# A helical minibinder against a TetR/AcrR family regulator

The binder covered a largely hydrophobic, helical surface of a TetR/AcrR family transcriptional regulator from Schaedlerella, bordered by a charged loop and the target's C-terminal tail.

Target sequence: MAGVGRTSFYRNYKEKEDIVKAYVERLFQDWVNKYKETPDLPAREVVWIVFSHFEAHRDFYTLLNERGLVYLLKDIILNLCGFNPEQEMRAAYSSAYVAFFLYGWIEVWFRRGMKDTAEELIAYLPQ

Starting binder, 64 residues: NNADFEAIMLRAYTEIMRKAAAQSGGRARRFFRRTARMLADTLRDVAEENGMPKYSPFLRRVEQ

A model of the two together, with the target as the first chain:
Amino acid sequence: MAGVGRTSFYRNYKEKEDIVKAYVERLFQDWVNKYKETPDLPAREVVWIVFSHFEAHRDFYTLLNERGLVYLLKDIILNLCGFNPEQEMRAAYSSAYVAFFLYGWIEVWFRRGMKDTAEELIAYLPQ
Amino acid sequence: NNADFEAIMLRAYTEIMRKAAAQSGGRARRFFRRTARMLADTLRDVAEENGMPKYSPFLRRVEQ
Repeated sequence: MAGVGRTSFYRNYKEKEDIVKAYVERLFQDWVNKYKETPDLPAREVVWIVFSHFEAHRDFYTLLNERGLVYLLKDIILNLCGFNPEQEMRAAYSSAYVAFFLYGWIEVWFRRGMKDTAEELIAYLPQ
Repeated sequence: NNADFEAIMLRAYTEIMRKAAAQSGGRARRFFRRTARMLADTLRDVAEENGMPKYSPFLRRVEQ
């Protein structure tokens, strides 16, 4: 009882993080299952589909943004991109390149109030 | 085994870097070409380790 107050805040905070991570990972697994059999999609289309996911789940991601939990997406995306700190150098920095390029655009999108459309965003990618 | 998302994104950003290189010169072109090579080599390893021959046509195009 005496120590519960000090560790209770941390434990409850961690539980919320874990719930959010599990839900987002499930949404991305559903995404993967839909698109893994179409390896020839143009890169602009792949990026469009990623941002369309965020648009389709706008209510959830709005709540996440309002609660200050967007930072969780960074680690989720890094893990989805295969990052492991014990990888050899090329693999680790390849994972980081892809994950942080994607996450950087997602973070800017959140900071802009999620007002930019997937169509507008992909206009900045080379054809 | 989350290799599918990784492979999808590696291919997409390899393509993006190759296109950026084609539209650039000098140091920027060299940077984009090196980045594309790094990502493509990593995709090759991921595809081989996970049995994803569907990426072979793409990888052949970017290797020479």

The binder's first helix ran across the target, from F28 and W31 past V46 and V98 to P126. Its second helix lay against target R90, S94 and Y97, and its third reached the loop around target P39. Every structure here, and every gain, loss or tie, was calculated and not measured. Each step mutated the incumbent, the best design up to that point.

## Step 1: R to Q at position 11

Computed binding went down sharply with this mutation. Binder R11 had hydrogen-bonded to the backbone of target P39 and L41. Glutamine is shorter and uncharged and may have been unable to hold that loop, though the variant could not be placed reliably enough to tell.

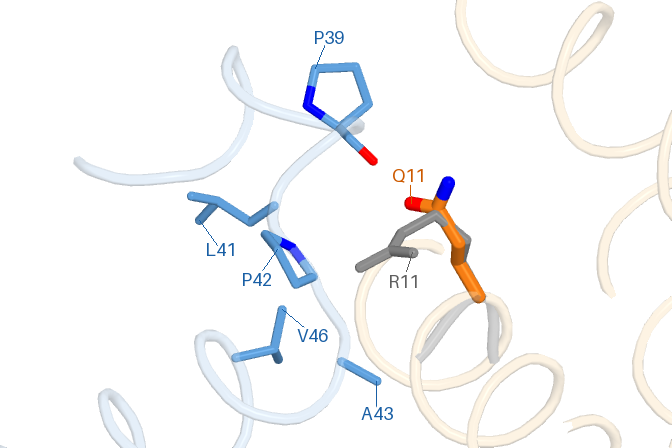
R to Q at position 11, overlaid on the earlier pose near target P39 and L41, with the old side chain gray, the new one orange and target residues blue. The close-ups each come from a single predicted structure, whose polar contacts are dashed; the text counts only contacts that most of the models share.

## Step 2: K to L at position 19

The leucine variant scored far below the incumbent. Binder K19 had rested against P126 and Q127 at the target's C-terminus. The new binding mode was uncertain, but a long side chain with a positive tip plausibly suited that exposed tail better than a branched hydrocarbon.

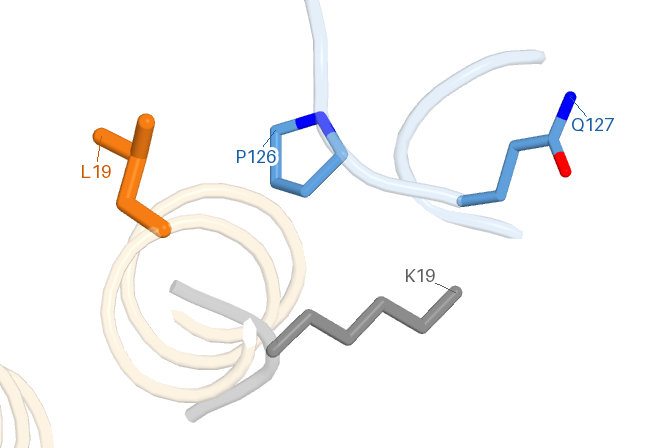
K to L at position 19, overlaid on the earlier pose beside target P126 and Q127.

## Step 3: N to I at position 2, E to M at 6, K to Q at 54, Y to M at 55

These mutations were together predicted to weaken binding. Binder I2 settled against target L80, and M6 touched G82 as well as C81. The third helix, however, lost K54's salt bridge to target E37, its hydrogen bond to the K36 backbone, and the contacts of both K54 and Y55 with P39. Releasing the loop may have outweighed the gains.

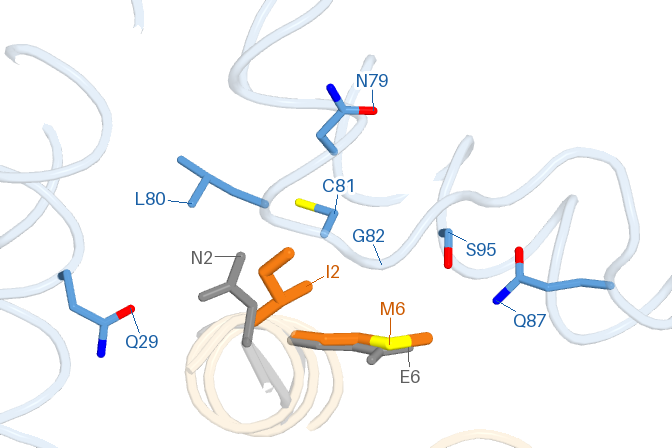
E to M at position 6 and N to I at 2, near target L80, C81 and G82.

## Step 4: A to L at position 12, Q to A at 23, L to M at 39, D to N at 41

Computed binding fell steeply, and no dependable complex emerged. Binder A12 had sat against target A43 and V46, where leucine might not have fitted. Binder L39 had met target S94 and Y97, D41 had met R90, and Q23 had only grazed the tail. No one mutation could be blamed.

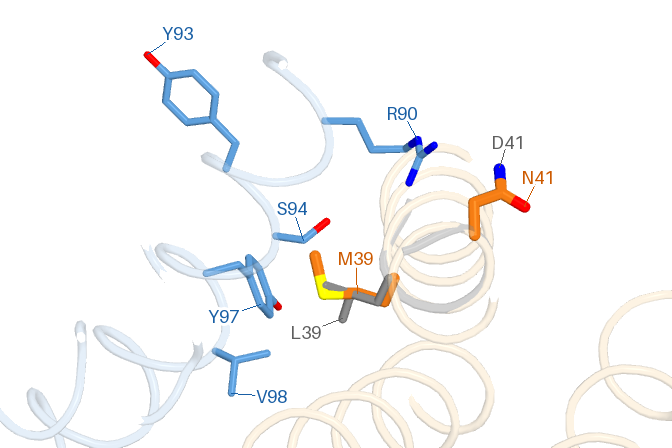
L to M at position 39 and D to N at 41, overlaid on the earlier pose near target R90, S94 and Y97.

## Step 5: M to S at position 17

Serine here was predicted to weaken binding greatly. Binder M17 had leaned on the ring of target Y97, and the variant had no trustworthy placement. A small polar residue removes hydrophobic bulk, which may have supported the binder's own fold as much as the interface.

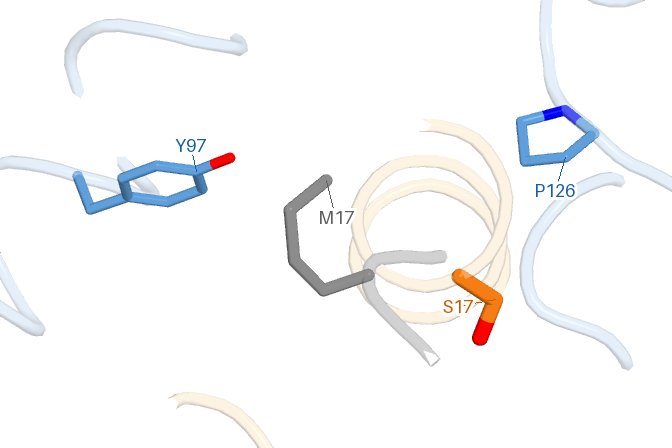
M to S at position 17, overlaid on the earlier pose with target Y97 and P126.

## Step 6: D to Y at position 41

The tyrosine variant scored level with the incumbent and was not kept. Both side chains lay against target R90, so the negative charge at binder position 41 appeared dispensable.

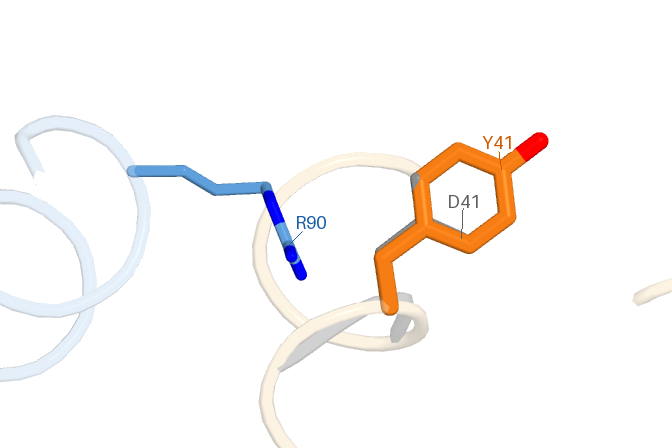
D to Y at position 41, beside target R90.

## Step 7: E to V at position 6, R to E at 11, L to M at 39, D to E at 45

This set scored well below the incumbent. Binder V6 still touched target C81 and E45 still paired with R90, while M39 kept Y97 but lost S94. Binder E11 no longer held the target loop, and K54 let go of E37 and P39. Placing a negative charge near that acidic loop was a likely cause, though it was not tested alone.

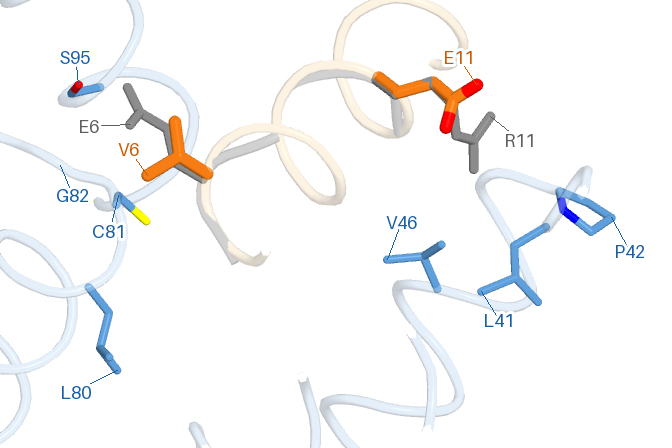
E to V at position 6 and R to E at 11, with target C81, L41 and P42.

## Step 8: D to E at position 4, E to D at 6, A to V at 20, D to L at 41

Computed binding dropped heavily, leaving the binder's position unresolved. Binder D4 had touched target V32 and K36, E6 had touched C81, D41 had touched R90, and A20 had brushed P126. These old contacts did not single out a cause.

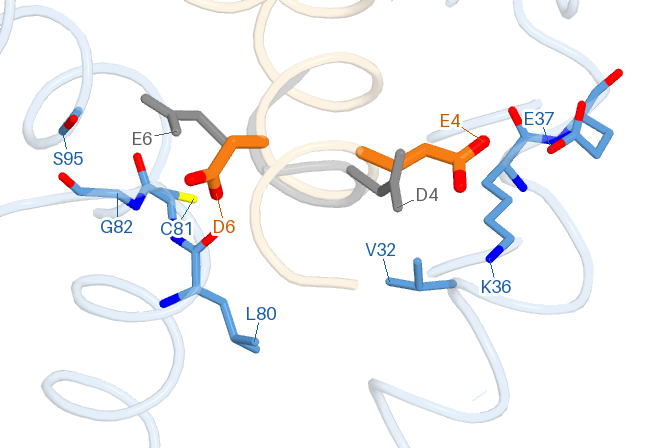
E to D at position 6 and D to E at 4, overlaid on the earlier pose near target C81, V32 and K36.

## Step 9: I to F at position 8

Phenylalanine was predicted to weaken binding. Binder I8 had nestled against target W31 and V46. The ring kept V46 but exchanged W31 for Y35, and binder D4 lost target V32, suggesting that the extra bulk nudged the helix aside.

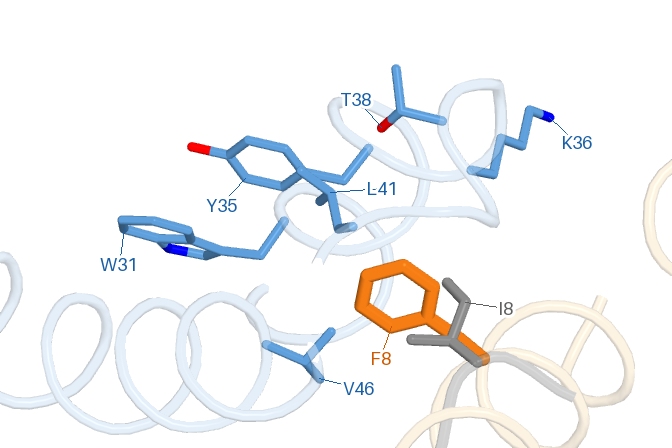
I to F at position 8, among target W31, Y35 and V46.

## Step 10: I to A at position 8

Computed binding went down with alanine as well. Binder A8 lost target W31 and scarcely reached V46. New salt bridges, from binder D4 to target K36 and binder R11 to target D40, did not compensate for this and other lost contacts. With larger and smaller residues both scoring lower, the site seemed to favor a medium-sized aliphatic group.

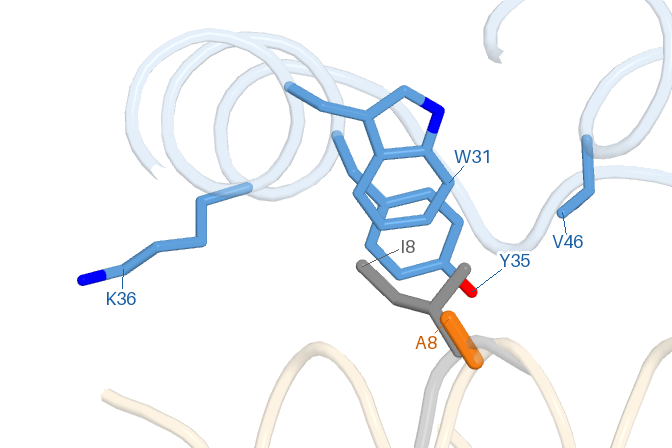
I to A at position 8, near target W31 and V46.

## Step 11: F to Y at position 5, L to N at 10, M to V at 38, Y to W at 55

The combination scored far below the incumbent and gave no credible docking. Binder F5 had filled a hydrophobic pocket of target F28, W31, V32, L80 and C81, where burying a hydroxyl could be costly. Yet binder L10, at the interface's edge, also turned polar, and the residues touching target R90 and P39 changed too, so the cause remained open.

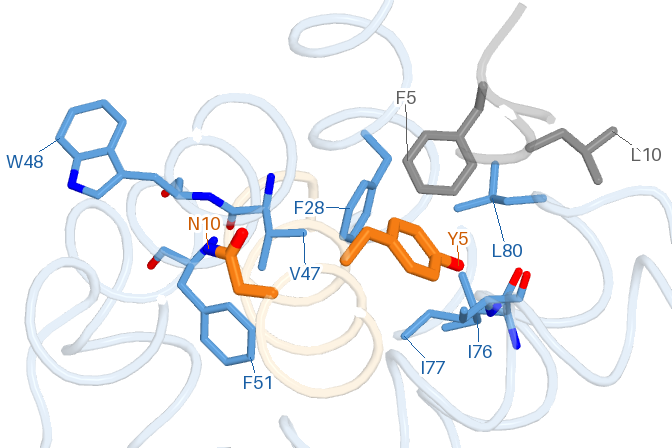
F to Y at position 5 and L to N at 10, overlaid on the earlier pose with target F28, F51 and L80.

## Step 12: E to L at position 6

Leucine was predicted to strengthen binding, and this variant became the incumbent. Binder L6 kept the contact with target C81 and added S95, probably suiting the rim of the hydrophobic patch better than a carboxylate. Binder M9 gained target L102, and R11 traded its P39 hydrogen bond for a salt bridge to D40. The contacts of binder D4 with target V32 and binder M17 with target Y97 faded.

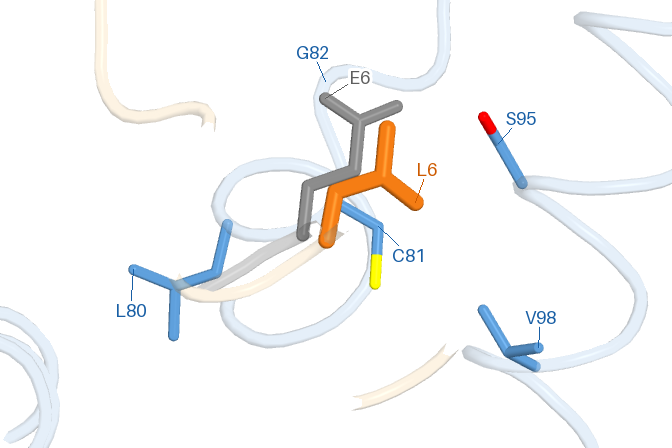
E to L at position 6, near target C81 and S95.

## Step 13: M to L at position 17, K to R at 19, A to K at 22, T to E at 42

Computed binding was essentially unchanged, so the incumbent stayed. Binder L17 met target Y97, R19 added a hydrogen bond to the Q127 backbone, and K22 stayed clear of the target. Binder E42 gave up a hydrogen bond to target S94 for a salt bridge to R90. The added contacts brought no net gain.

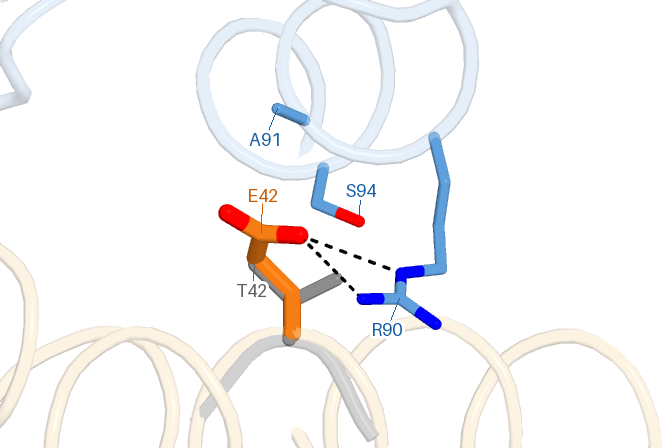
T to E at position 42, with target R90, A91 and S94.

## Step 14: I to K at position 8, E to D at 15, K to T at 19, F to Y at 58

A large weakening of binding was predicted, with no reliable complex to inspect. Binder K8 put a charge where isoleucine had met target W31 and V46. Positions 15 and 19 were shortened, possibly losing their reach to target A43 and the tail, while F58 had only skimmed target D40. Several of these changes could have contributed.

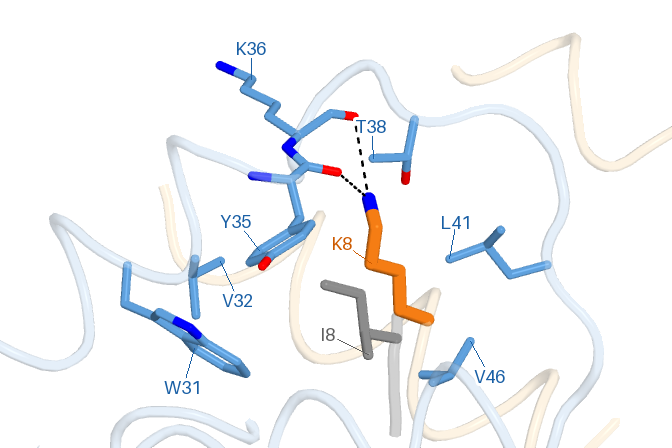
I to K at position 8, overlaid on the earlier pose near target W31, Y35 and V46.

## Step 15: Y to E at position 13, K to F at 19, K to F at 54, Y to M at 55

This variant scored much lower than the incumbent. Binder E13 remained against target V98 and F101, an awkward setting for a charge. Binder F19 lost target Q127, F54 touched P39 but forfeited hydrogen bonds to the K36 and T38 backbone, and M55 lost D40. The penalty may have been shared among these sites.

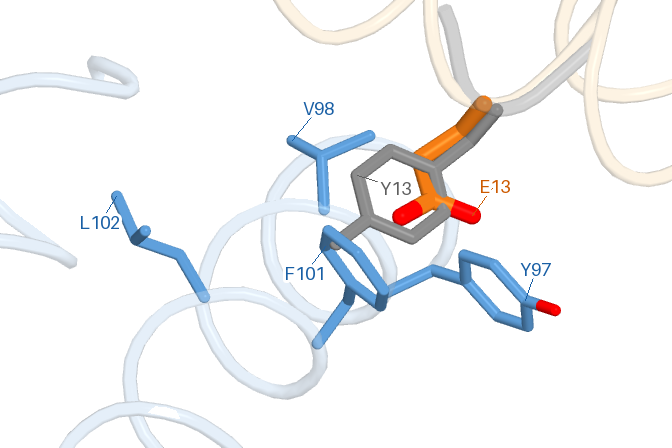
Y to E at position 13, against target Y97, V98 and F101.

## Step 16: R to Q at position 11, E to I at 15, M to L at 17, D to Q at 41

Computed binding declined markedly. Binder Q11 lost the salt bridge to target D40 and the hydrogen bond to L41, and I15 could not hydrogen-bond to the A43 backbone. Binder L17 made no lasting contact, while Q41 stayed beside target R90. Since glutamine at position 11 had been costly alone in step 1, it was the leading suspect.

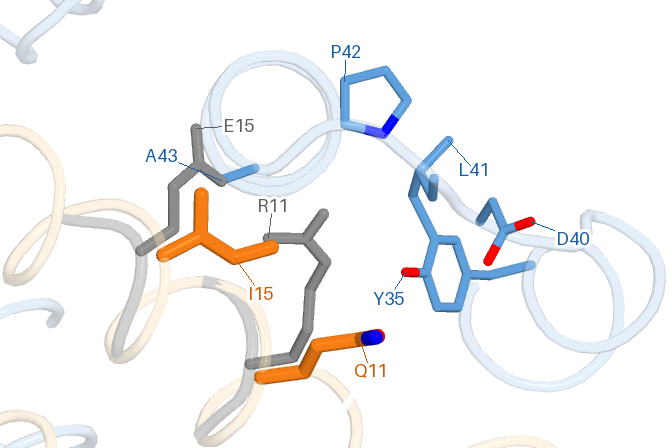
R to Q at position 11 and E to I at 15, along target D40, L41 and A43.

## Step 17: Y to N at position 13, R to A at 27, A to P at 28, F to Y at 31

Computed binding went up, and all four mutations passed into the new incumbent. Binder N13 retained target V98 and F101, and I16 now reached F101, perhaps using room the tyrosine had vacated. Binder A27 and P28 lay off the interface and Y31 only brushed target Y97, so they may have acted through the binder's fold. Credit could not be divided.

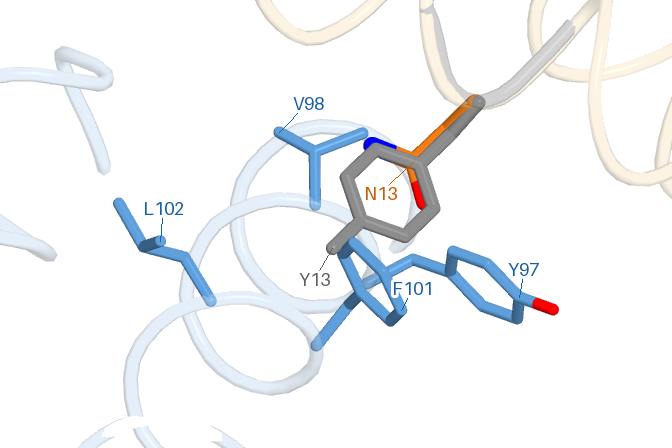
Y to N at position 13, beside target V98 and F101.

## Step 18: M to L at position 9

Leucine neither raised nor lowered computed binding appreciably, and methionine was retained. Both met target V98 and L102, as might be expected of similarly sized hydrophobic side chains.

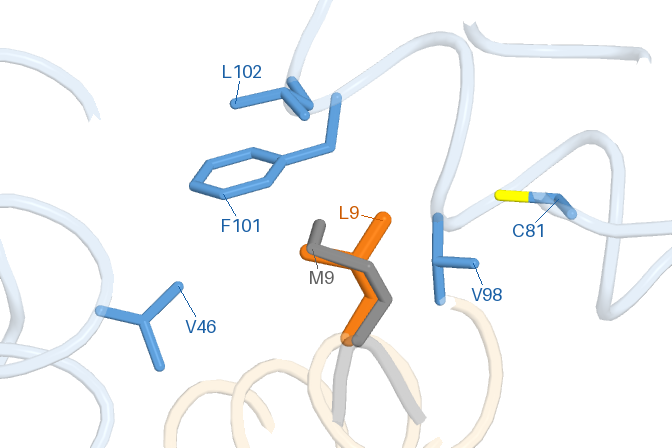
M to L at position 9, near target V98 and L102.

## Step 19: S to L at position 56

This variant scored about even with the incumbent, which remained in place. Neither side chain at this position on the binder's third helix engaged the target.

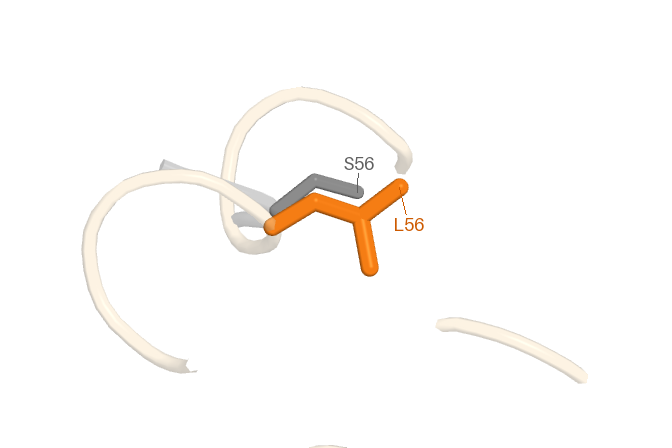
S to L at position 56, with no target residue close enough to draw.

## The final design

The best design came from step 17. It scored above the start and had a confidently predicted interface. It carried E to L at position 6, Y to N at 13, R to A at 27, A to P at 28 and F to Y at 31.

Final sequence: NNADFLAIMLRANTEIMRKAAAQSGGAPRRYFRRTARMLADTLRDVAEENGMPKYSPFLRRVEQ

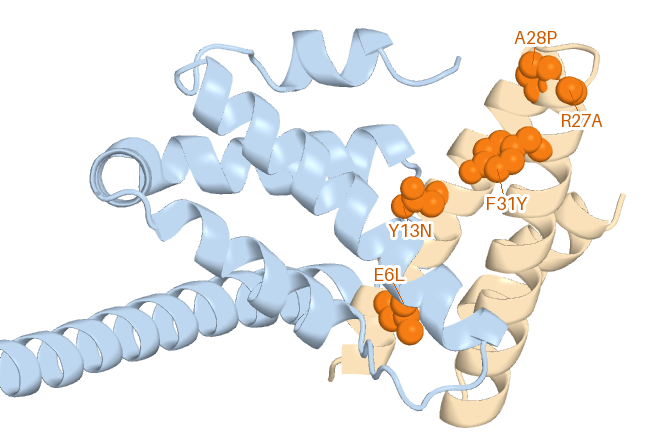
The final complex, with the target pale blue, the binder pale orange and side chains that differ from the start as orange spheres.

## What this target wants

The predictions favored a hydrophobic face on the binder's first helix: F5 in the pocket by target F28 and W31, leucine at 6 against C81 and S95, a medium aliphatic at 8 against V46, and methionine or leucine at 9 against V98 and L102. Binder A12 and I16 extended that face, though neither was varied alone. Position 13 accepted neutral asparagine in place of a ring, and position 17 appeared to need hydrophobic bulk.

Around the edges, the predictions favored long, basic side chains: R11 for target D40 and the L41 backbone, and lysine or possibly arginine at 19 for the tail. Binder E15 and K54 also hydrogen-bonded to the target backbone, although they were only changed in groups. On the second helix, L39, T42 and D45 held target Y97, S94 and R90, while position 41 tolerated tyrosine.

The clearest things to avoid, by these predictions, were glutamine at 11, leucine at 19, serine at 17, and a much larger or smaller residue at 8. Adding charge to the hydrophobic face also looked unfavorable, on the weaker evidence of combined mutations.